Client: The target is a bacterial thioesterase domain-containing protein: MNDTLKERLGLFGQHGYDRSLVGMEVLEAEGGRARARLPVGEPVQNLGGALHGGAVATLVDVVGTLAIMTADREGRPGVSTDLNVSWFSPAPGDSTVLVEATVLKSGRTLAFVQVDIRREKDGVLVAQGRMTKFLS
The starting nanobody is: EVQLVESGGGLVQAGGSLRLSCAASGFTFRVNNMGWYRQAPGKQRVVVASISLFGNTDYPDSVKGRFTISRDNAKNTVYLQMNSLKPEDTAVYYCAKWLFGGPKPLHWGQGTQVTVSS

Predicted starting complex, target first:
Amino acid sequence: MNDTLKERLGLFGQHGYDRSLVGMEVLEAEGGRARARLPVGEPVQNLGGALHGGAVATLVDVVGTLAIMTADREGRPGVSTDLNVSWFSPAPGDSTVLVEATVLKSGRTLAFVQVDIRREKDGVLVAQGRMTKFLS
Amino acid sequence: EVQLVESGGGLVQAGGSLRLSCAASGFTFRVNNMGWYRQAPGKQRVVVASISLFGNTDYPDSVKGRFTISRDNAKNTVYLQMNSLKPEDTAVYYCAKWLFGGPKPLHWGQGTQVTVSS
Repeated sequence: MNDTLKERLGLFGQHGYDRSLVGMEVLEAEGGRARARLPVGEPVQNLGGALHGGAVATLVDVVGTLAIMTADREGRPGVSTDLNVSWFSPAPGDSTVLVEATVLKSGRTLAFVQVDIRREKDGVLVAQGRMTKFLS
Repeated sequence: EVQLVESGGGLVQAGGSLRLSCAASGFTFRVNNMGWYRQAPGKQRVVVASISLFGNTDYPDSVKGRFTISRDNAKNTVYLQMNSLKPEDTAVYYCAKWLFGGPKPLHWGQGTQVTVSS
């Protein structure tokens, strides 16, 4: 991993596409678990004013990767080889979602994570994702 | 409630050094990005350092190589080491808890005055 890439990984949430999750706050990140909250503000809304489906996929990727990094001895973010998301309910504008990632397995070269996204106010499941990372 | 308390400011001659501290409470410090901003008289607050939850740092060109941000998760404290100070560094310095996407931190401290005389 070159020095520029290492520096970018160290600025988690401050550069590149991860910046699109405007206003996200990390609540917990340890032991293969990560929790975050994201206000559904204008930058992450779809045309209907609800949380954009693409933002949901980005949440799965970013918060899932954070959980994987906390399970890995070397903190490796890996590269995604598979990402699946099911959408169940909208998250309206001006609401907040809670994102909970749990590593299902972390091996030498592959890691697997599940990510649940729920509305903070009433706990309704907005989406659920699965992601596989190649760690080498 | 989130509290951020800055200290360590003061008067220093150009070329000198200062170390600022920020004591944090009311949130899970170790999993949050932290930063330092400054506000010169008549100007907007601007970022001068950031440090991620993993300890990685970033700086604007105006202070790169002179300022160093660090954190002590056991003490819930963020530091800013400022070397080779210039009169242009005169400002109130603020500690901040950052969110994704910069540049609007969720919470601000009270600030500490740094004055650099020529």
Where do they meet?

Consultant: The site combines the target's loop around F12, its strand from M24 to A29, and helical residues V62, L66 and M69. The binder's CDR1 lies against the strand, CDR2 meets the loop and helix, and CDR3 reaches between loop and strand. Numbering is sequential along each chain, with no antibody scheme. Every structure and outcome here is a computed prediction, not an experimental measurement.

Client: What does the first step, L53→W in CDR2, do?

Consultant: It is predicted to destabilize the complex greatly. Leucine rests against the target's F12, whereas the tryptophan variant cannot be placed reliably. The larger ring may not fit. The start remains our working design.

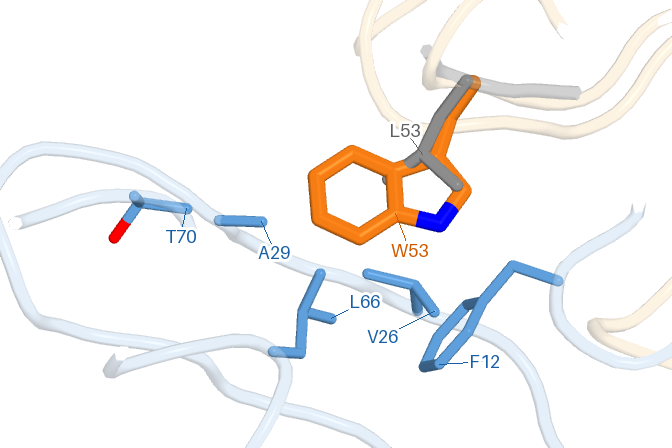
L53→W overlaid on the earlier pose near target F12 and L66, with the old side chain gray, the new one orange and target residues blue. Dashes in these pictures mark polar contacts in a single prediction; the text goes by what most predictions agree on, which may be fewer bonds.

Client: And its neighbor, S52→D?

Consultant: That is a predicted gain, and it enters the working design. Serine only grazes target G10, while aspartate lies against L11. The binder's F54, D58 and F100 also pick up target F12, L9 and D18, respectively, suggesting a closer fit across the site.

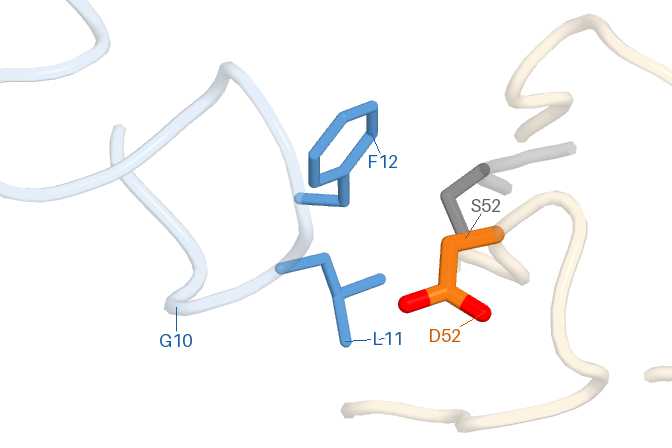
S52→D beside target G10, L11 and F12.

Client: What about F100→L in CDR3?

Consultant: It gives a far poorer predicted binder. Phenylalanine nestles among target F12, G13, D18, L21, M24 and V62, and its backbone hydrogen-bonds to those of G23 and M24. With leucine, no dependable arrangement emerges. Hydrophobicity alone seems insufficient for this pocket.

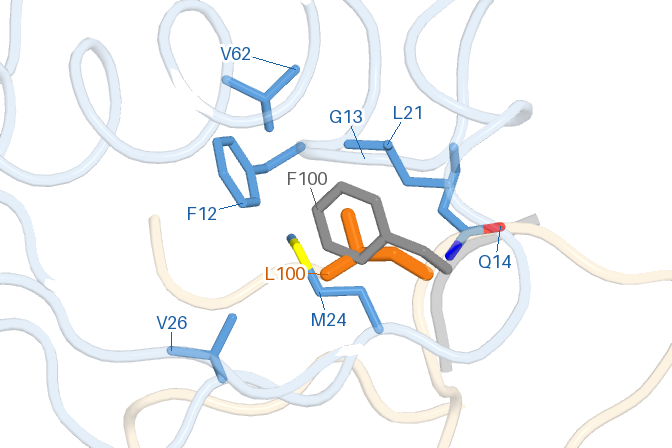
F100→L among target F12, L21, M24 and V62.

Client: Back in CDR2, D52→N?

Consultant: This mutation is predicted to weaken binding, so aspartate stays. Asparagine trades the contact with target L11 for a hydrogen bond to L9's backbone. The nanobody shifts, its F54 leaving target F12 and its T28 losing a hydrogen bond to target L27. The new bond apparently cannot compensate.

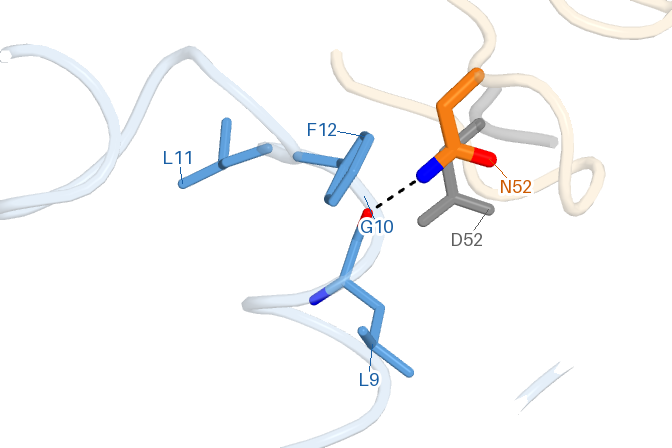
D52→N alongside target L9 through F12.

Client: How does L53→V/F100→Q fare, spanning CDR2 and CDR3?

Consultant: It is a large predicted loss. The binder's L53 and F100 both touch target F12 beforehand, and the variant has no trustworthy placement. A polar amide in a mostly oily pocket is a plausible cause, but the two effects cannot be separated.

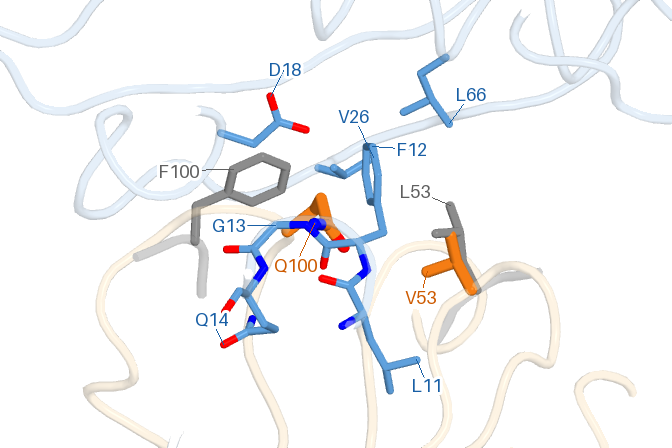
L53→V/F100→Q overlaid on the earlier pose, with target F12, D18 and L66.

Client: What happens with R30→S in CDR1?

Consultant: It is predicted to stabilize the complex greatly and is carried forward. Arginine forms a salt bridge with target E30, while serine makes no lasting contact. However, the nanobody repositions: its D52 now hydrogen-bonds to the backbone of target F12, and its P103 meets target V22. The bridge may have held it in a less favorable orientation.

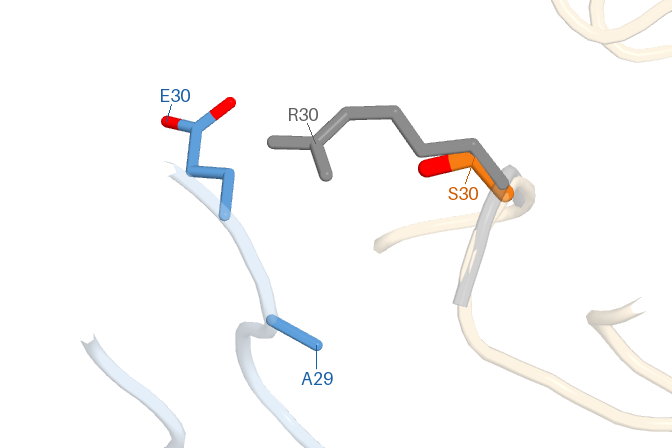
R30→S near target A29 and E30.

Client: And P103→T in CDR3?

Consultant: Predicted binding is essentially unchanged, and proline stays. Proline leans on target V22, which threonine merely brushes, so that contact probably contributes little.

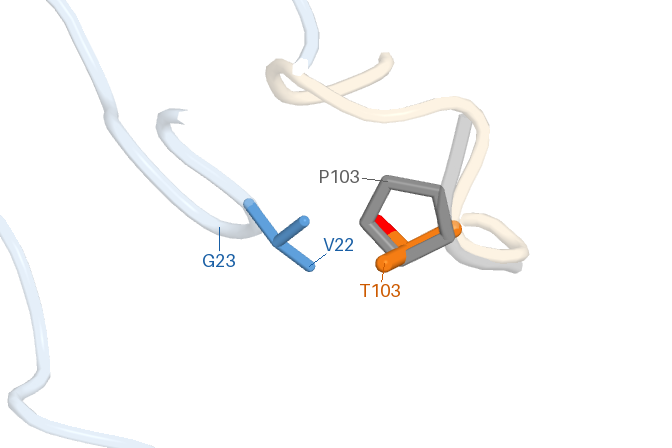
P103→T beside target V22 and G23.

Client: What of L53→K/G101→S, in CDR2 and CDR3?

Consultant: Together they are predicted to weaken binding sharply. Leucine covers target F12, and glycine shares a backbone hydrogen bond with target G13; the variant's position is uncertain. Either a charge beside the ring or a crowded loop could be responsible.

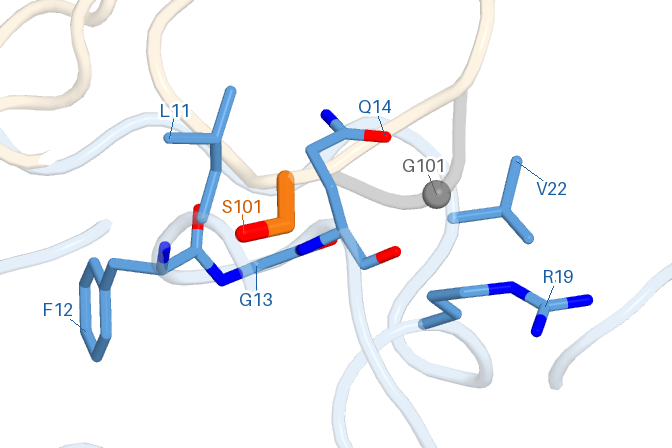
G101→S overlaid on the earlier pose near target G13, Q14 and R19.

Client: How about F100→Y?

Consultant: The predicted loss is large. Tyrosine keeps the same pocket neighbors and backbone bonds, though the binder's L99 and P103 lose target G23 and V22, respectively. The contacts hardly explain so steep a drop; burying the hydroxyl may be costly.

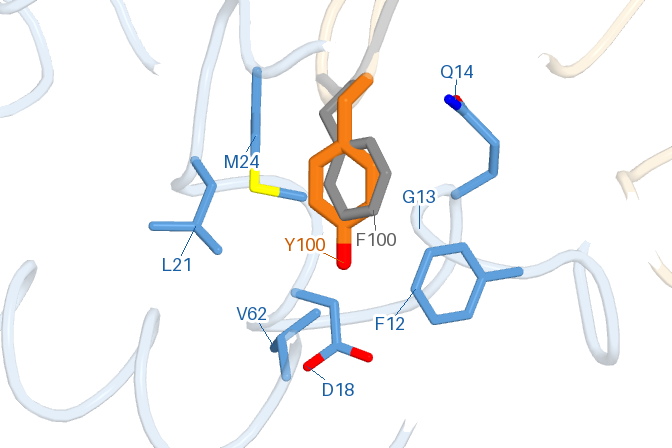
F100→Y among target F12, D18, M24 and V62.

Client: And D52→N/L106→P, the second in CDR3?

Consultant: That variant is a much poorer predicted binder. Aspartate's contacts with target L11 and F12 give way to asparagine's hydrogen bonds with the L9 and G10 backbone, and the binder's F54 again loses F12. Position 106 has no persistent contact either way, although proline could distort the loop, so neither mutation takes sole blame.

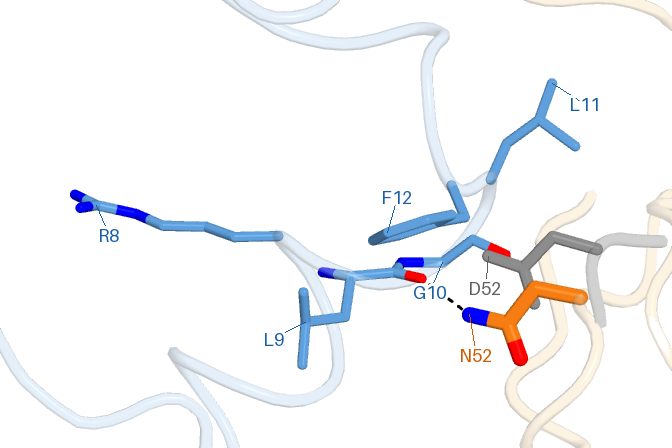
D52→N alongside target R8 through F12.

Client: What does N56→L/W98→L do, in CDR2 and CDR3?

Consultant: The pair is predicted to strengthen binding, and both join the working design. At 56, leucine keeps asparagine's contact with target R8 and adds nonpolar L11. At 98, tryptophan's contact with target Q14 disappears without replacement. This step does not show which mutation helps.

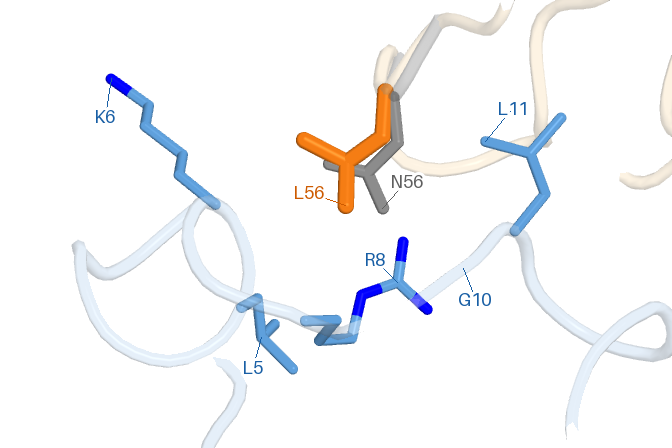
N56→L near target R8 and L11.

Client: And K97→V in CDR3?

Consultant: It is predicted to destabilize the complex severely. Lysine forms a salt bridge with E25 on the target's strand, while short, uncharged valine finds no stable partner. That charge pairing appears important.

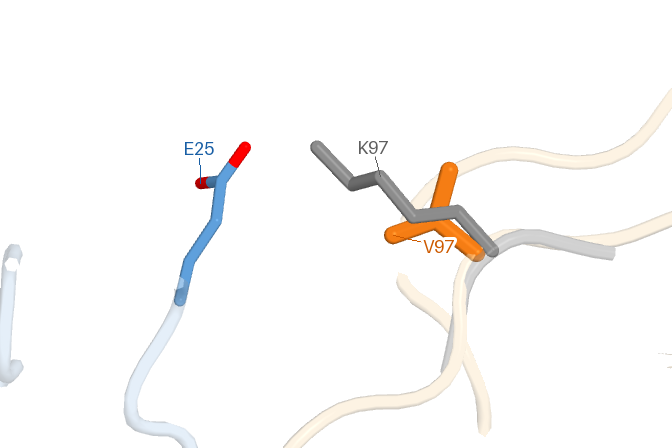
K97→V with target E25.

Client: What about L56→G in CDR2?

Consultant: The prediction is about level, and leucine is retained. Glycine scarcely reaches target R8 and L11, both of which leucine contacts. That packing seems dispensable, which cautions against crediting it for the earlier paired gain.

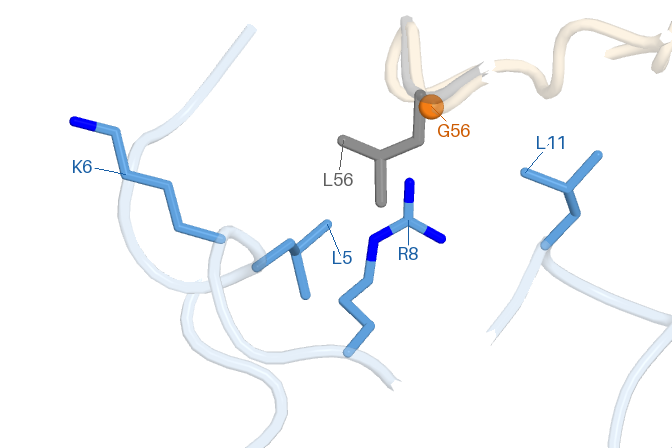
L56→G near target R8 and L11.

Client: How does G101→Q in CDR3 fare?

Consultant: It brings a heavy predicted loss. Glycine bonds to the backbone of target G13, but with glutamine the complex cannot be modelled with confidence. Such a close approach probably needs glycine's small size or flexibility.

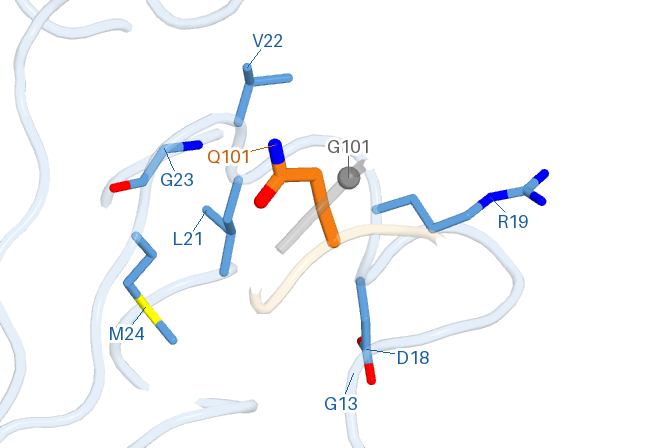
G101→Q near target G13, D18 and R19.

Client: And K97→N/F100→W, both in CDR3?

Consultant: Binding is predicted to weaken greatly. Asparagine loses the salt bridge to target E25, while tryptophan keeps the pocket contacts and adds target V26. The binder's G102 also loses a hydrogen bond to target Q14. Since replacing lysine alone is already costly, tryptophan's own effect remains unclear.

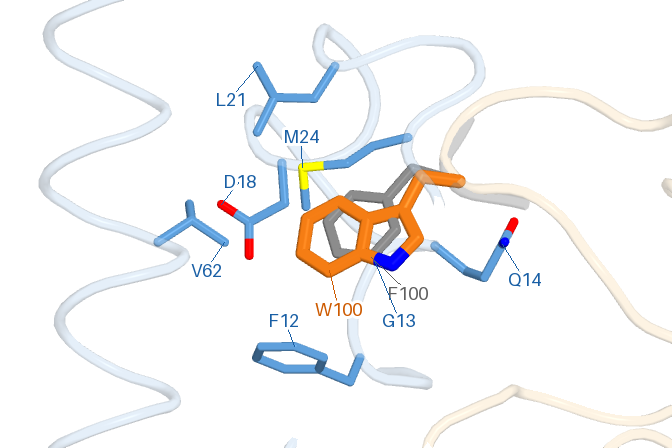
F100→W among target F12, L21, M24 and V62.

Client: What does D52→N do alone in the current working design?

Consultant: Here it is a large predicted loss. Aspartate now forms a salt bridge with target R8, touches L11 and F12, and bonds to F12's backbone. Neutral asparagine instead bonds to L9's backbone. Every variant with N52 also parts the binder's F54 from target F12, suggesting that aspartate helps position CDR2.

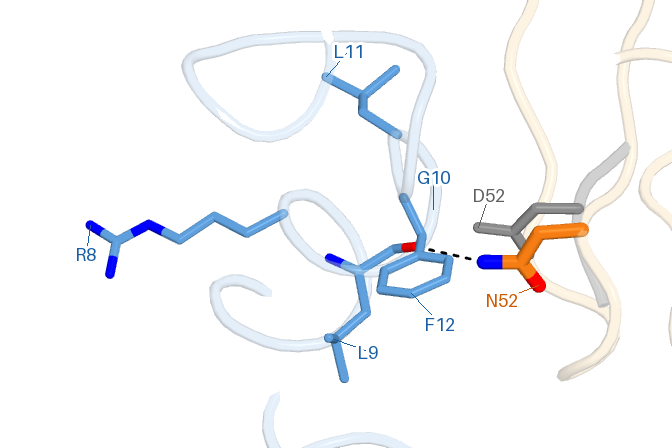
D52→N with target R8, L9, L11 and F12.

Client: Which design ranks highest overall?

Consultant: The one carrying R30→S/S52→D/N56→L/W98→L is a far better predicted binder than the start, with a confidently modelled interface. Its sequence is: EVQLVESGGGLVQAGGSLRLSCAASGFTFSVNNMGWYRQAPGKQRVVVASIDLFGLTDYPDSVKGRFTISRDNAKNTVYLQMNSLKPEDTAVYYCAKLLFGGPKPLHWGQGTQVTVSS

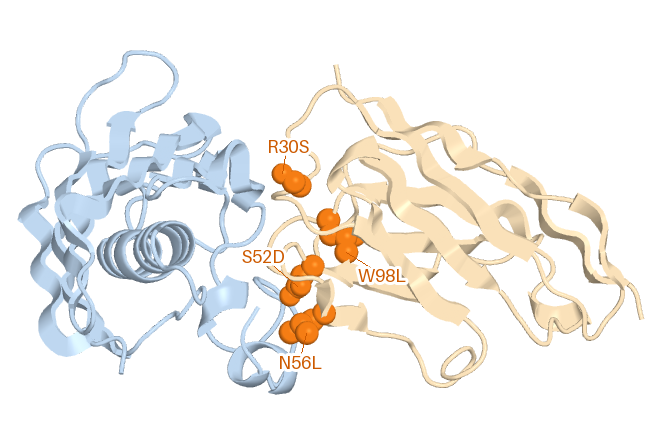
The whole final complex, with the target pale blue, the binder pale orange and side chains that differ from the start as orange spheres.

Client: So what does this target want from a binder?

Consultant: In CDR3, the predictions favor phenylalanine at 100 for the pocket lined by target F12, L21, M24 and V62, glycine at 101 against target G13, and a positive lysine at 97 opposite target E25. In CDR2, they favor a negative aspartate at 52, near target R8 and the F12 backbone, with the binder's hydrophobic L53 and F54 against that same F12. At binder position 30, small serine is preferred to arginine despite the lost salt bridge, while 56 and 103 appear more tolerant.

They argue against leucine or tyrosine at 100, glutamine at 101, tryptophan at 53, and removing the charge at 52 or 97. Even replacements that look conservative can be costly in the predictions, so the side chains around the target's F12 loop are best matched closely in both shape and charge.